# Replacements in a minibinder against a DUF1801 protein

The target is a bacterial DUF1801 domain-containing protein.

Target sequence: MLKCNTIDEYIEQTPKDVQIILRKVRKLISELAPEASEKMAYGLATFYLNGNLVHFGAMKNHLGFYPSPSGIKAFEKELEGKYMYSKGAIQFPYDQEIPYELIGRITRFRIKENRSKD

Starting binder sequence: VAKLSAKELIRLGLRLAEENADDPDFDDSIQMLATIVQDRLEDAGAGFDEEDLEAVFSEEELEEFGEEMAKHIEEFLKKKQ

In silico complex, binder last:
Amino acid sequence: MLKCNTIDEYIEQTPKDVQIILRKVRKLISELAPEASEKMAYGLATFYLNGNLVHFGAMKNHLGFYPSPSGIKAFEKELEGKYMYSKGAIQFPYDQEIPYELIGRITRFRIKENRSKD
Amino acid sequence: VAKLSAKELIRLGLRLAEENADDPDFDDSIQMLATIVQDRLEDAGAGFDEEDLEAVFSEEELEEFGEEMAKHIEEFLKKKQ
Repeated sequence: MLKCNTIDEYIEQTPKDVQIILRKVRKLISELAPEASEKMAYGLATFYLNGNLVHFGAMKNHLGFYPSPSGIKAFEKELEGKYMYSKGAIQFPYDQEIPYELIGRITRFRIKENRSKD
Repeated sequence: VAKLSAKELIRLGLRLAEENADDPDFDDSIQMLATIVQDRLEDAGAGFDEEDLEAVFSEEELEEFGEEMAKHIEEFLKKKQ
């Protein structure tokens, strides 16, 4: 795998159908947090707003979404029975509809948290 | 913690997350980093030892993870005193 310095470079290396998903997630997050910066961190697409905001990436069979453990705890009732998740990650399988509205709500929660750190 | 290599720090973070799997108040930063490392290794079909870390992560990625783990592990351990 080639080293990626930007989210654009990262997306371009993924399969075409995955690129569509990643671009939608990137666009959604950028619209919710226009002041956030983008970078690659930990091998993942990363948005930064007064600290790491969220990470996401293409795994073999799912979109990996990393909203911090606090984001997962806050939304656990909506994840139980619907998605595989751990204390730090949520799996959104490619063979199911990606829940962009849910991703957006979790991201808004994380934005509120990061803005309150000051 | 400052005496440990990047790979040792990453593996310490993984161990701390495993030992605290049932604690909902465990350190969010250590848990986030551990989760990302675990997912990257599992997606590559790798195990979790130092050779697996070297095979999956670049030296830059190892340094990045190691520096962040050291920072948060030191803070975590001070809270345990």

However plausible they look, the structures and binding effects described here are all computed predictions, not measurements.

## F65E

What happens when the binder's Phe65, in helix 4, becomes glutamate?

Result: Predicted affinity is lower, and the starting design remains the current lead. Phe65 rests against target Tyr42. Glu65 keeps that contact, reaches target Ala41 and forms backbone-mediated hydrogen bonds with Tyr42. Its binder neighbor Glu64, however, lets go of Ala41 and Tyr42 and pairs with target Lys3. Losing the aromatic ring and redirecting Glu64 may cost more than the new bonds return.

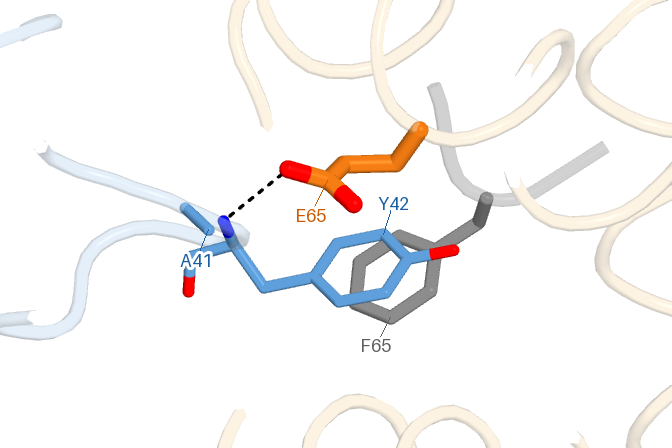
F65E beside target Ala41 and Tyr42, with the old side chain gray, the new one orange and target residues blue. The close-ups each come from a single predicted structure, whose polar contacts are dashed; a bond that most other predictions lack is treated as absent in the text.

## T35D

How does the binder fare with aspartate in place of Thr35, in helix 2?

Result: This candidate has higher predicted affinity and becomes the current lead. Thr35 lies against target Tyr66, Gly88 and Ala89. Of these, Asp35 touches only Gly88, but it hydrogen bonds to that residue's backbone and to target Ser86. This target loop seems to reward a small polar side chain placed to hydrogen bond with it more than it rewards threonine's packing.

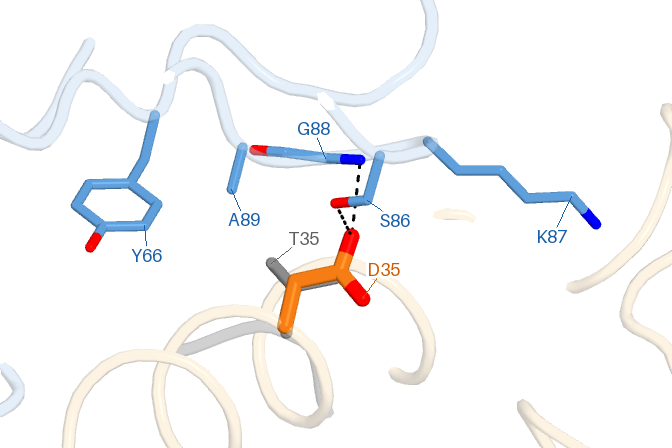
T35D with target Tyr66, Ser86, Lys87, Gly88 and Ala89.

## F65W

What does tryptophan do in place of the binder's Phe65?

Result: Predicted affinity is lower than for the current lead, so phenylalanine stays. Either ring sits against target Tyr42, and the larger one finds no new partner. The contacts do not explain the loss, though the bulkier indole may fit this space less well.

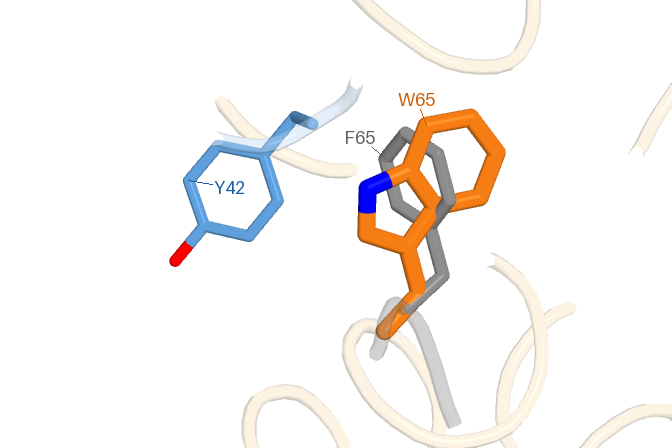
F65W next to target Tyr42.

## E61I

What if the binder's Glu61, in helix 4, becomes a nonpolar isoleucine?

Result: Predicted affinity is about the same, and the replacement is not kept. Glu61 only grazes target Gly43, whereas Ile61 settles against target Met1 and Tyr42. Elsewhere, binder Asp35 gains a hydrogen bond to the target's Lys87 backbone, and binder Asp39 bonds to target His62 and Gln91. In exchange, binder Pro24 loses its bond to target Lys73, and binder Ile36 and Arg40 lose their hold on Tyr42. The gains and losses may cancel.

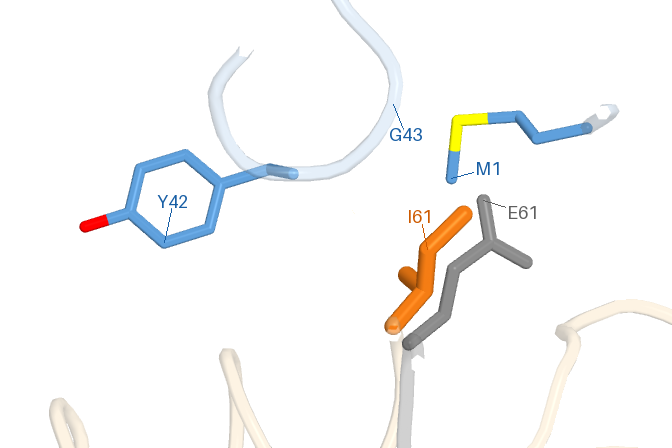
E61I with target Met1, Tyr42 and Gly43.

## D43W

How does the binder respond to tryptophan in place of Asp43, in helix 2?

Result: Predicted affinity is far lower, and Asp43 is retained. The aspartate lies along target Met59 and Lys60, hydrogen bonding to the Lys60 backbone while its own backbone also bonds to that lysine. Trp43 still touches both residues but makes neither bond, and binder Glu64 slips off target Ala41. A bulky ring appears to be a poor substitute for close polar pairing with this loop.

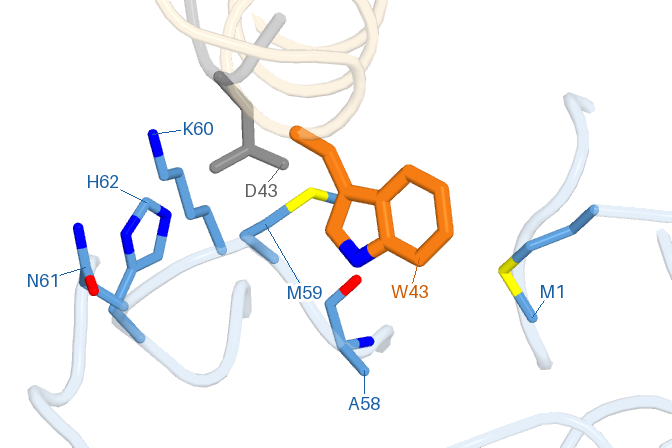
D43W among target residues including Met59, Lys60, Asn61 and His62.

## A6K

What follows from replacing the binder's Ala6, in helix 1, with lysine?

Result: Predicted affinity is essentially unchanged, so the current lead stands. Neither alanine nor lysine makes lasting contact with the target, which probably leaves the added charge with little to act on.

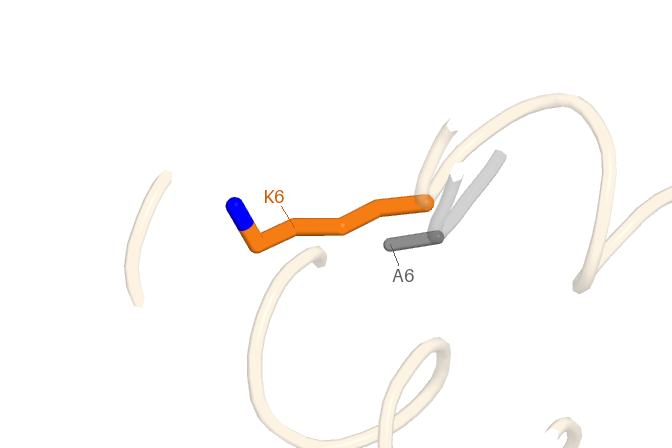
A6K, with no target residue near enough to be drawn.

## D23T

What is the effect of threonine in place of Asp23, in a binder loop?

Result: The candidate is about level with the current lead in predicted affinity and is set aside. Both residues hydrogen bond to target Lys87 through their own backbone. Because that bond uses main-chain atoms, the side chain's identity probably matters little to it.

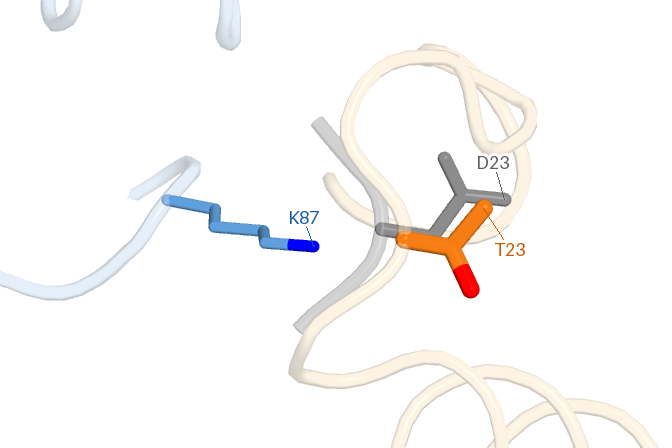
D23T beside target Lys87.

## D43N

What happens when the binder's Asp43 becomes asparagine, its neutral counterpart?

Result: The replacement lowers predicted affinity and is dropped. Asn43 still touches target Met59 and bonds to the backbone of target Lys60. It no longer packs against Lys60, though, and the bond from its own backbone to that lysine is gone. Since asparagine is about the size of aspartate, bulk alone seems unlikely to explain this position. Both it and tryptophan remove a negative charge that may help hold the lysine close.

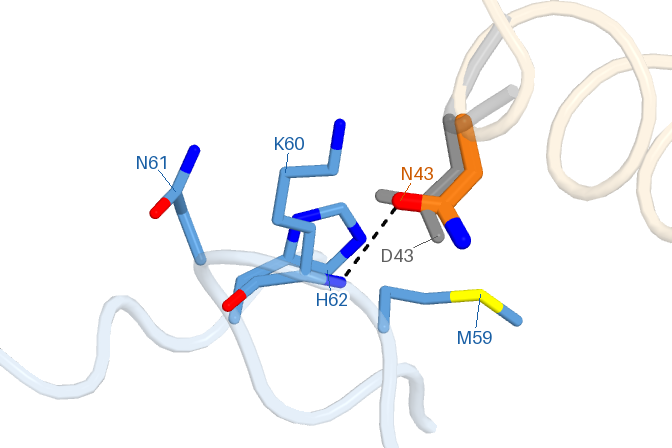
D43N with target Met59, Lys60, Asn61 and His62.

## E64K

What does reversing the charge of the binder's Glu64, in helix 4, do?

Result: With lysine here, predicted affinity is lower, so glutamate stays. Glu64 nestles against target Ala41 and Tyr42 and hydrogen bonds to the Tyr42 backbone. Lys64 has no persistent contact with the target. A carboxylate can accept a hydrogen bond from a backbone amide and a charged amine cannot, which may explain the difference.

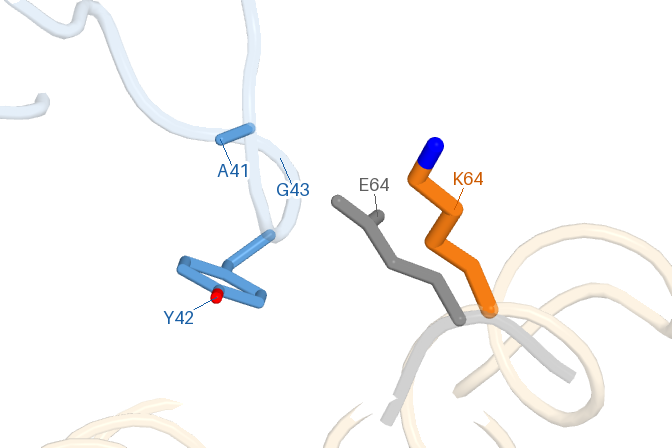
E64K with target Ala41, Tyr42 and Gly43.

## E68D

How does shortening the binder's Glu68, in helix 4, to aspartate play out?

Result: Predicted affinity is higher, and E68D joins T35D in the current lead. Both acids touch target Tyr42 and hydrogen bond to it, so the contacts alone do not account for the gain. One possibility is that the shorter side chain gives up less freedom of movement to make the same interaction.

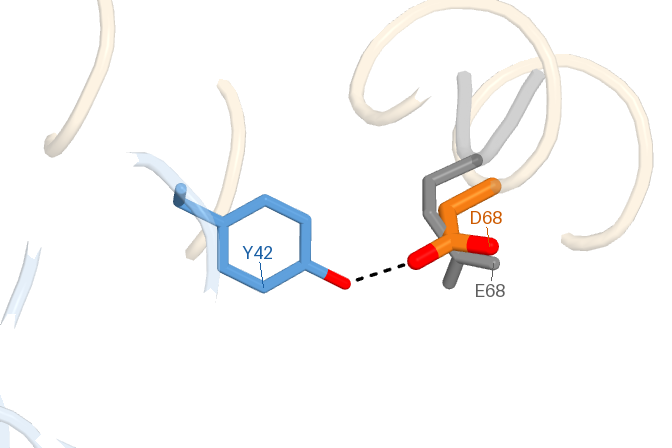
E68D next to target Tyr42.

## D35S

What if serine takes the place of the binder's Asp35?

Result: There is little change in predicted affinity, and Asp35 is carried forward. Ser35 loses the hydrogen bond to target Ser86 but still touches target Gly88 and bonds to its backbone. This suggests that the Gly88 bond matters more than the negative charge or the Ser86 bond. Threonine also has a hydroxyl, but its branched shape may keep it from making this bond.

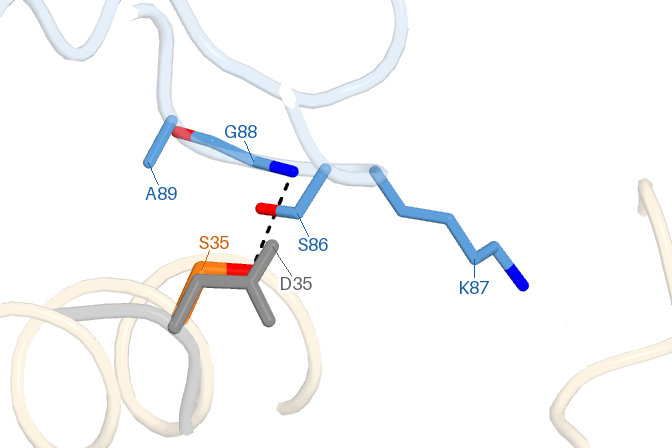
D35S with target Ser86, Lys87, Gly88 and Ala89.

## A21D

What comes of placing aspartate at Ala21, in a binder loop?

Result: Predicted affinity stays about where it is, and alanine remains. Either residue hydrogen bonds to target Lys87 through the binder's backbone. The new carboxylate forms no salt bridge, so simply placing an acid near this lysine appears to add little.

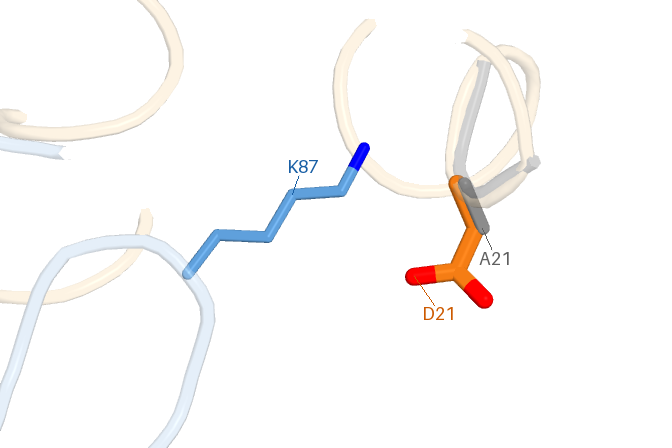
A21D beside target Lys87.

## E60N

How does the binder fare when Glu60, in helix 4, becomes asparagine?

Result: The candidate has much the same predicted affinity and is not adopted. Although Glu60 forms a salt bridge with target Lys3 in the starting design, it only brushes that lysine in the current lead, as does Asn60. So marginal a contact probably contributes little.

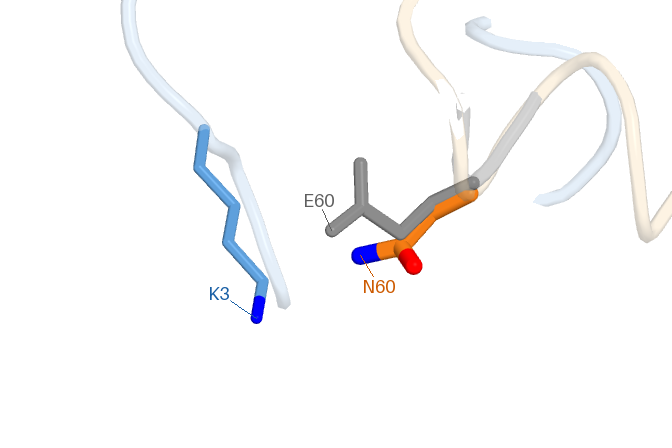
E60N near target Lys3.

## E61T

What does threonine do in place of the binder's Glu61?

Result: Predicted affinity is roughly unchanged, and the current lead keeps glutamate. Glu61 here skims target Tyr42 and Gly43, while Thr61 makes fuller contact with Tyr42. Binder Asp39 also gains a hydrogen bond to target Gln91, and binder Glu60 a salt bridge to target Lys3. As with isoleucine, added contact at position 61 brings no clear predicted benefit, and the contacts do not show why.

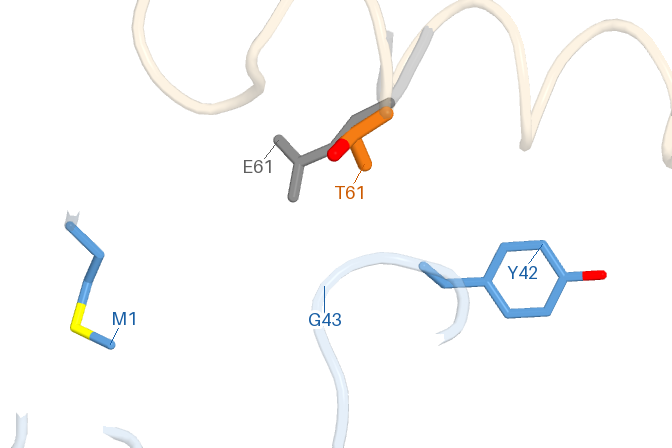
E61T with target Met1, Tyr42 and Gly43.

## E64K alongside Asp68

What does lysine do in place of the binder's Glu64 now that the current lead carries Asp68?

Result: Predicted affinity is again lower, and the replacement is discarded. This time Lys64 does lean on target Tyr42, but it lacks glutamate's contact with target Ala41 and its hydrogen bond to the Tyr42 backbone. Touching the tyrosine is apparently not enough.

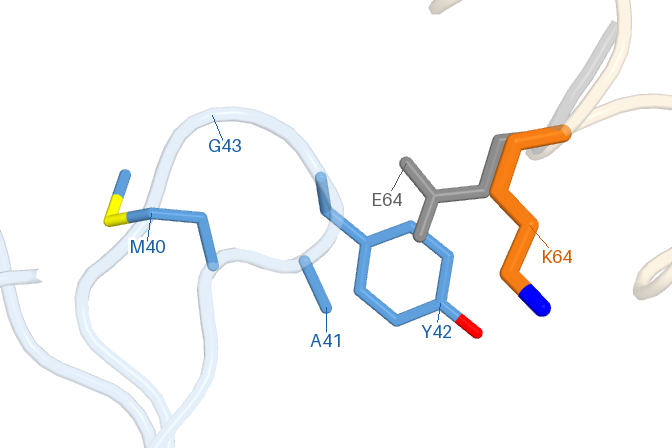
E64K with target Met40, Ala41, Tyr42 and Gly43.

## E64W

What happens when the binder's Glu64 becomes tryptophan?

Result: This candidate's predicted affinity is much lower, so Glu64 stays. Trp64 spreads over target Lys3, Tyr42 and Gly43 but gives up target Ala41 and the Tyr42 backbone bond. Binder Arg40 loses its own bond to that backbone, and binder Pro24 its bond to target Lys73, although binder Asp39 gains one to target His62. Like lysine, tryptophan removes the carboxylate, and its bulk may also disturb how the rest of the binder sits.

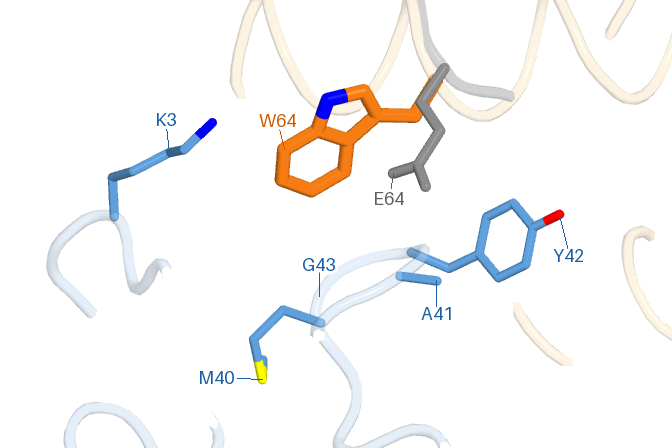
E64W with target Lys3, Met40, Ala41, Tyr42 and Gly43.

## M32S

What is the effect of exchanging the binder's Met32, in helix 2, for serine?

Result: Predicted affinity is higher, making this candidate the current lead. Met32 presses against target His55, Tyr66 and Ser68, whereas Ser32 only just reaches target Ser68 and Pro69. With the long side chain gone, binder Ile36 meets His55, and binder Glu60 forms a salt bridge with target Lys3. Methionine may be crowding the interface, with serine letting helix 2 seat more comfortably.

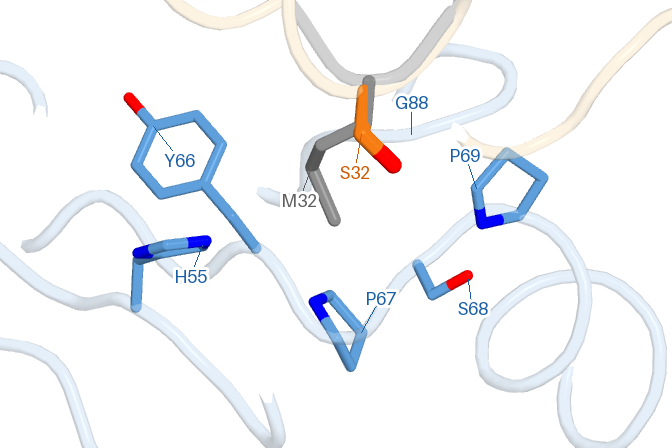
M32S among target residues including His55, Tyr66, Ser68 and Pro69.

## The design with M32S, T35D and E68D

The best design overall carries M32S, T35D and E68D. Its predicted affinity is far higher than the starting design's, and its interface is modelled with confidence.

Final binder sequence: VAKLSAKELIRLGLRLAEENADDPDFDDSIQSLADIVQDRLEDAGAGFDEEDLEAVFSEEELEEFGEDMAKHIEEFLKKKQ

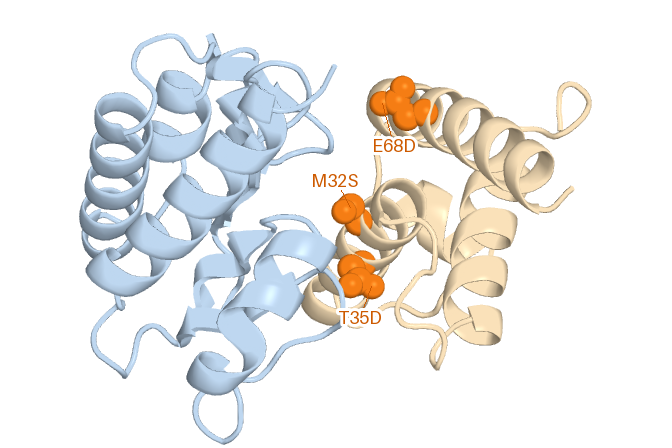
The whole final complex, with the target pale blue, the binder pale orange and the side chains changed by M32S, T35D and E68D as orange spheres.

## What does this target want from a binder?

The predictions favor a binder whose helices 2 and 4 gather around target Tyr42. Binder Leu33, Ile36 and Phe65 supply nonpolar packing, Arg40 and Glu64 bond to the tyrosine's backbone, and Asp68 is preferred to a longer acid. On helix 2, they also favor a small residue at 32, aspartate or serine at 35 to bond with the target's Gly88 backbone, and aspartate at 43 against target Met59 and Lys60.

Binder Asp39 bonds to target Tyr66, and binder Asp28 and Gln31 rest on target Pro69. Like Leu33, Ile36 and Arg40, they are never replaced, so their preferences are untested. Binder residues 20, 23 and 24 reach target Lys87 or Lys73 through their backbone, and the replacements tried at 6, 21, 23, 60 and 61 make little predicted difference.

The predictions argue against tryptophan at binder positions 43, 64 and 65, against removing the acids at 43 and 64, and against trading Phe65 for glutamate. At the target's loops, they tend to favor well-placed hydrogen bonds over added bulk.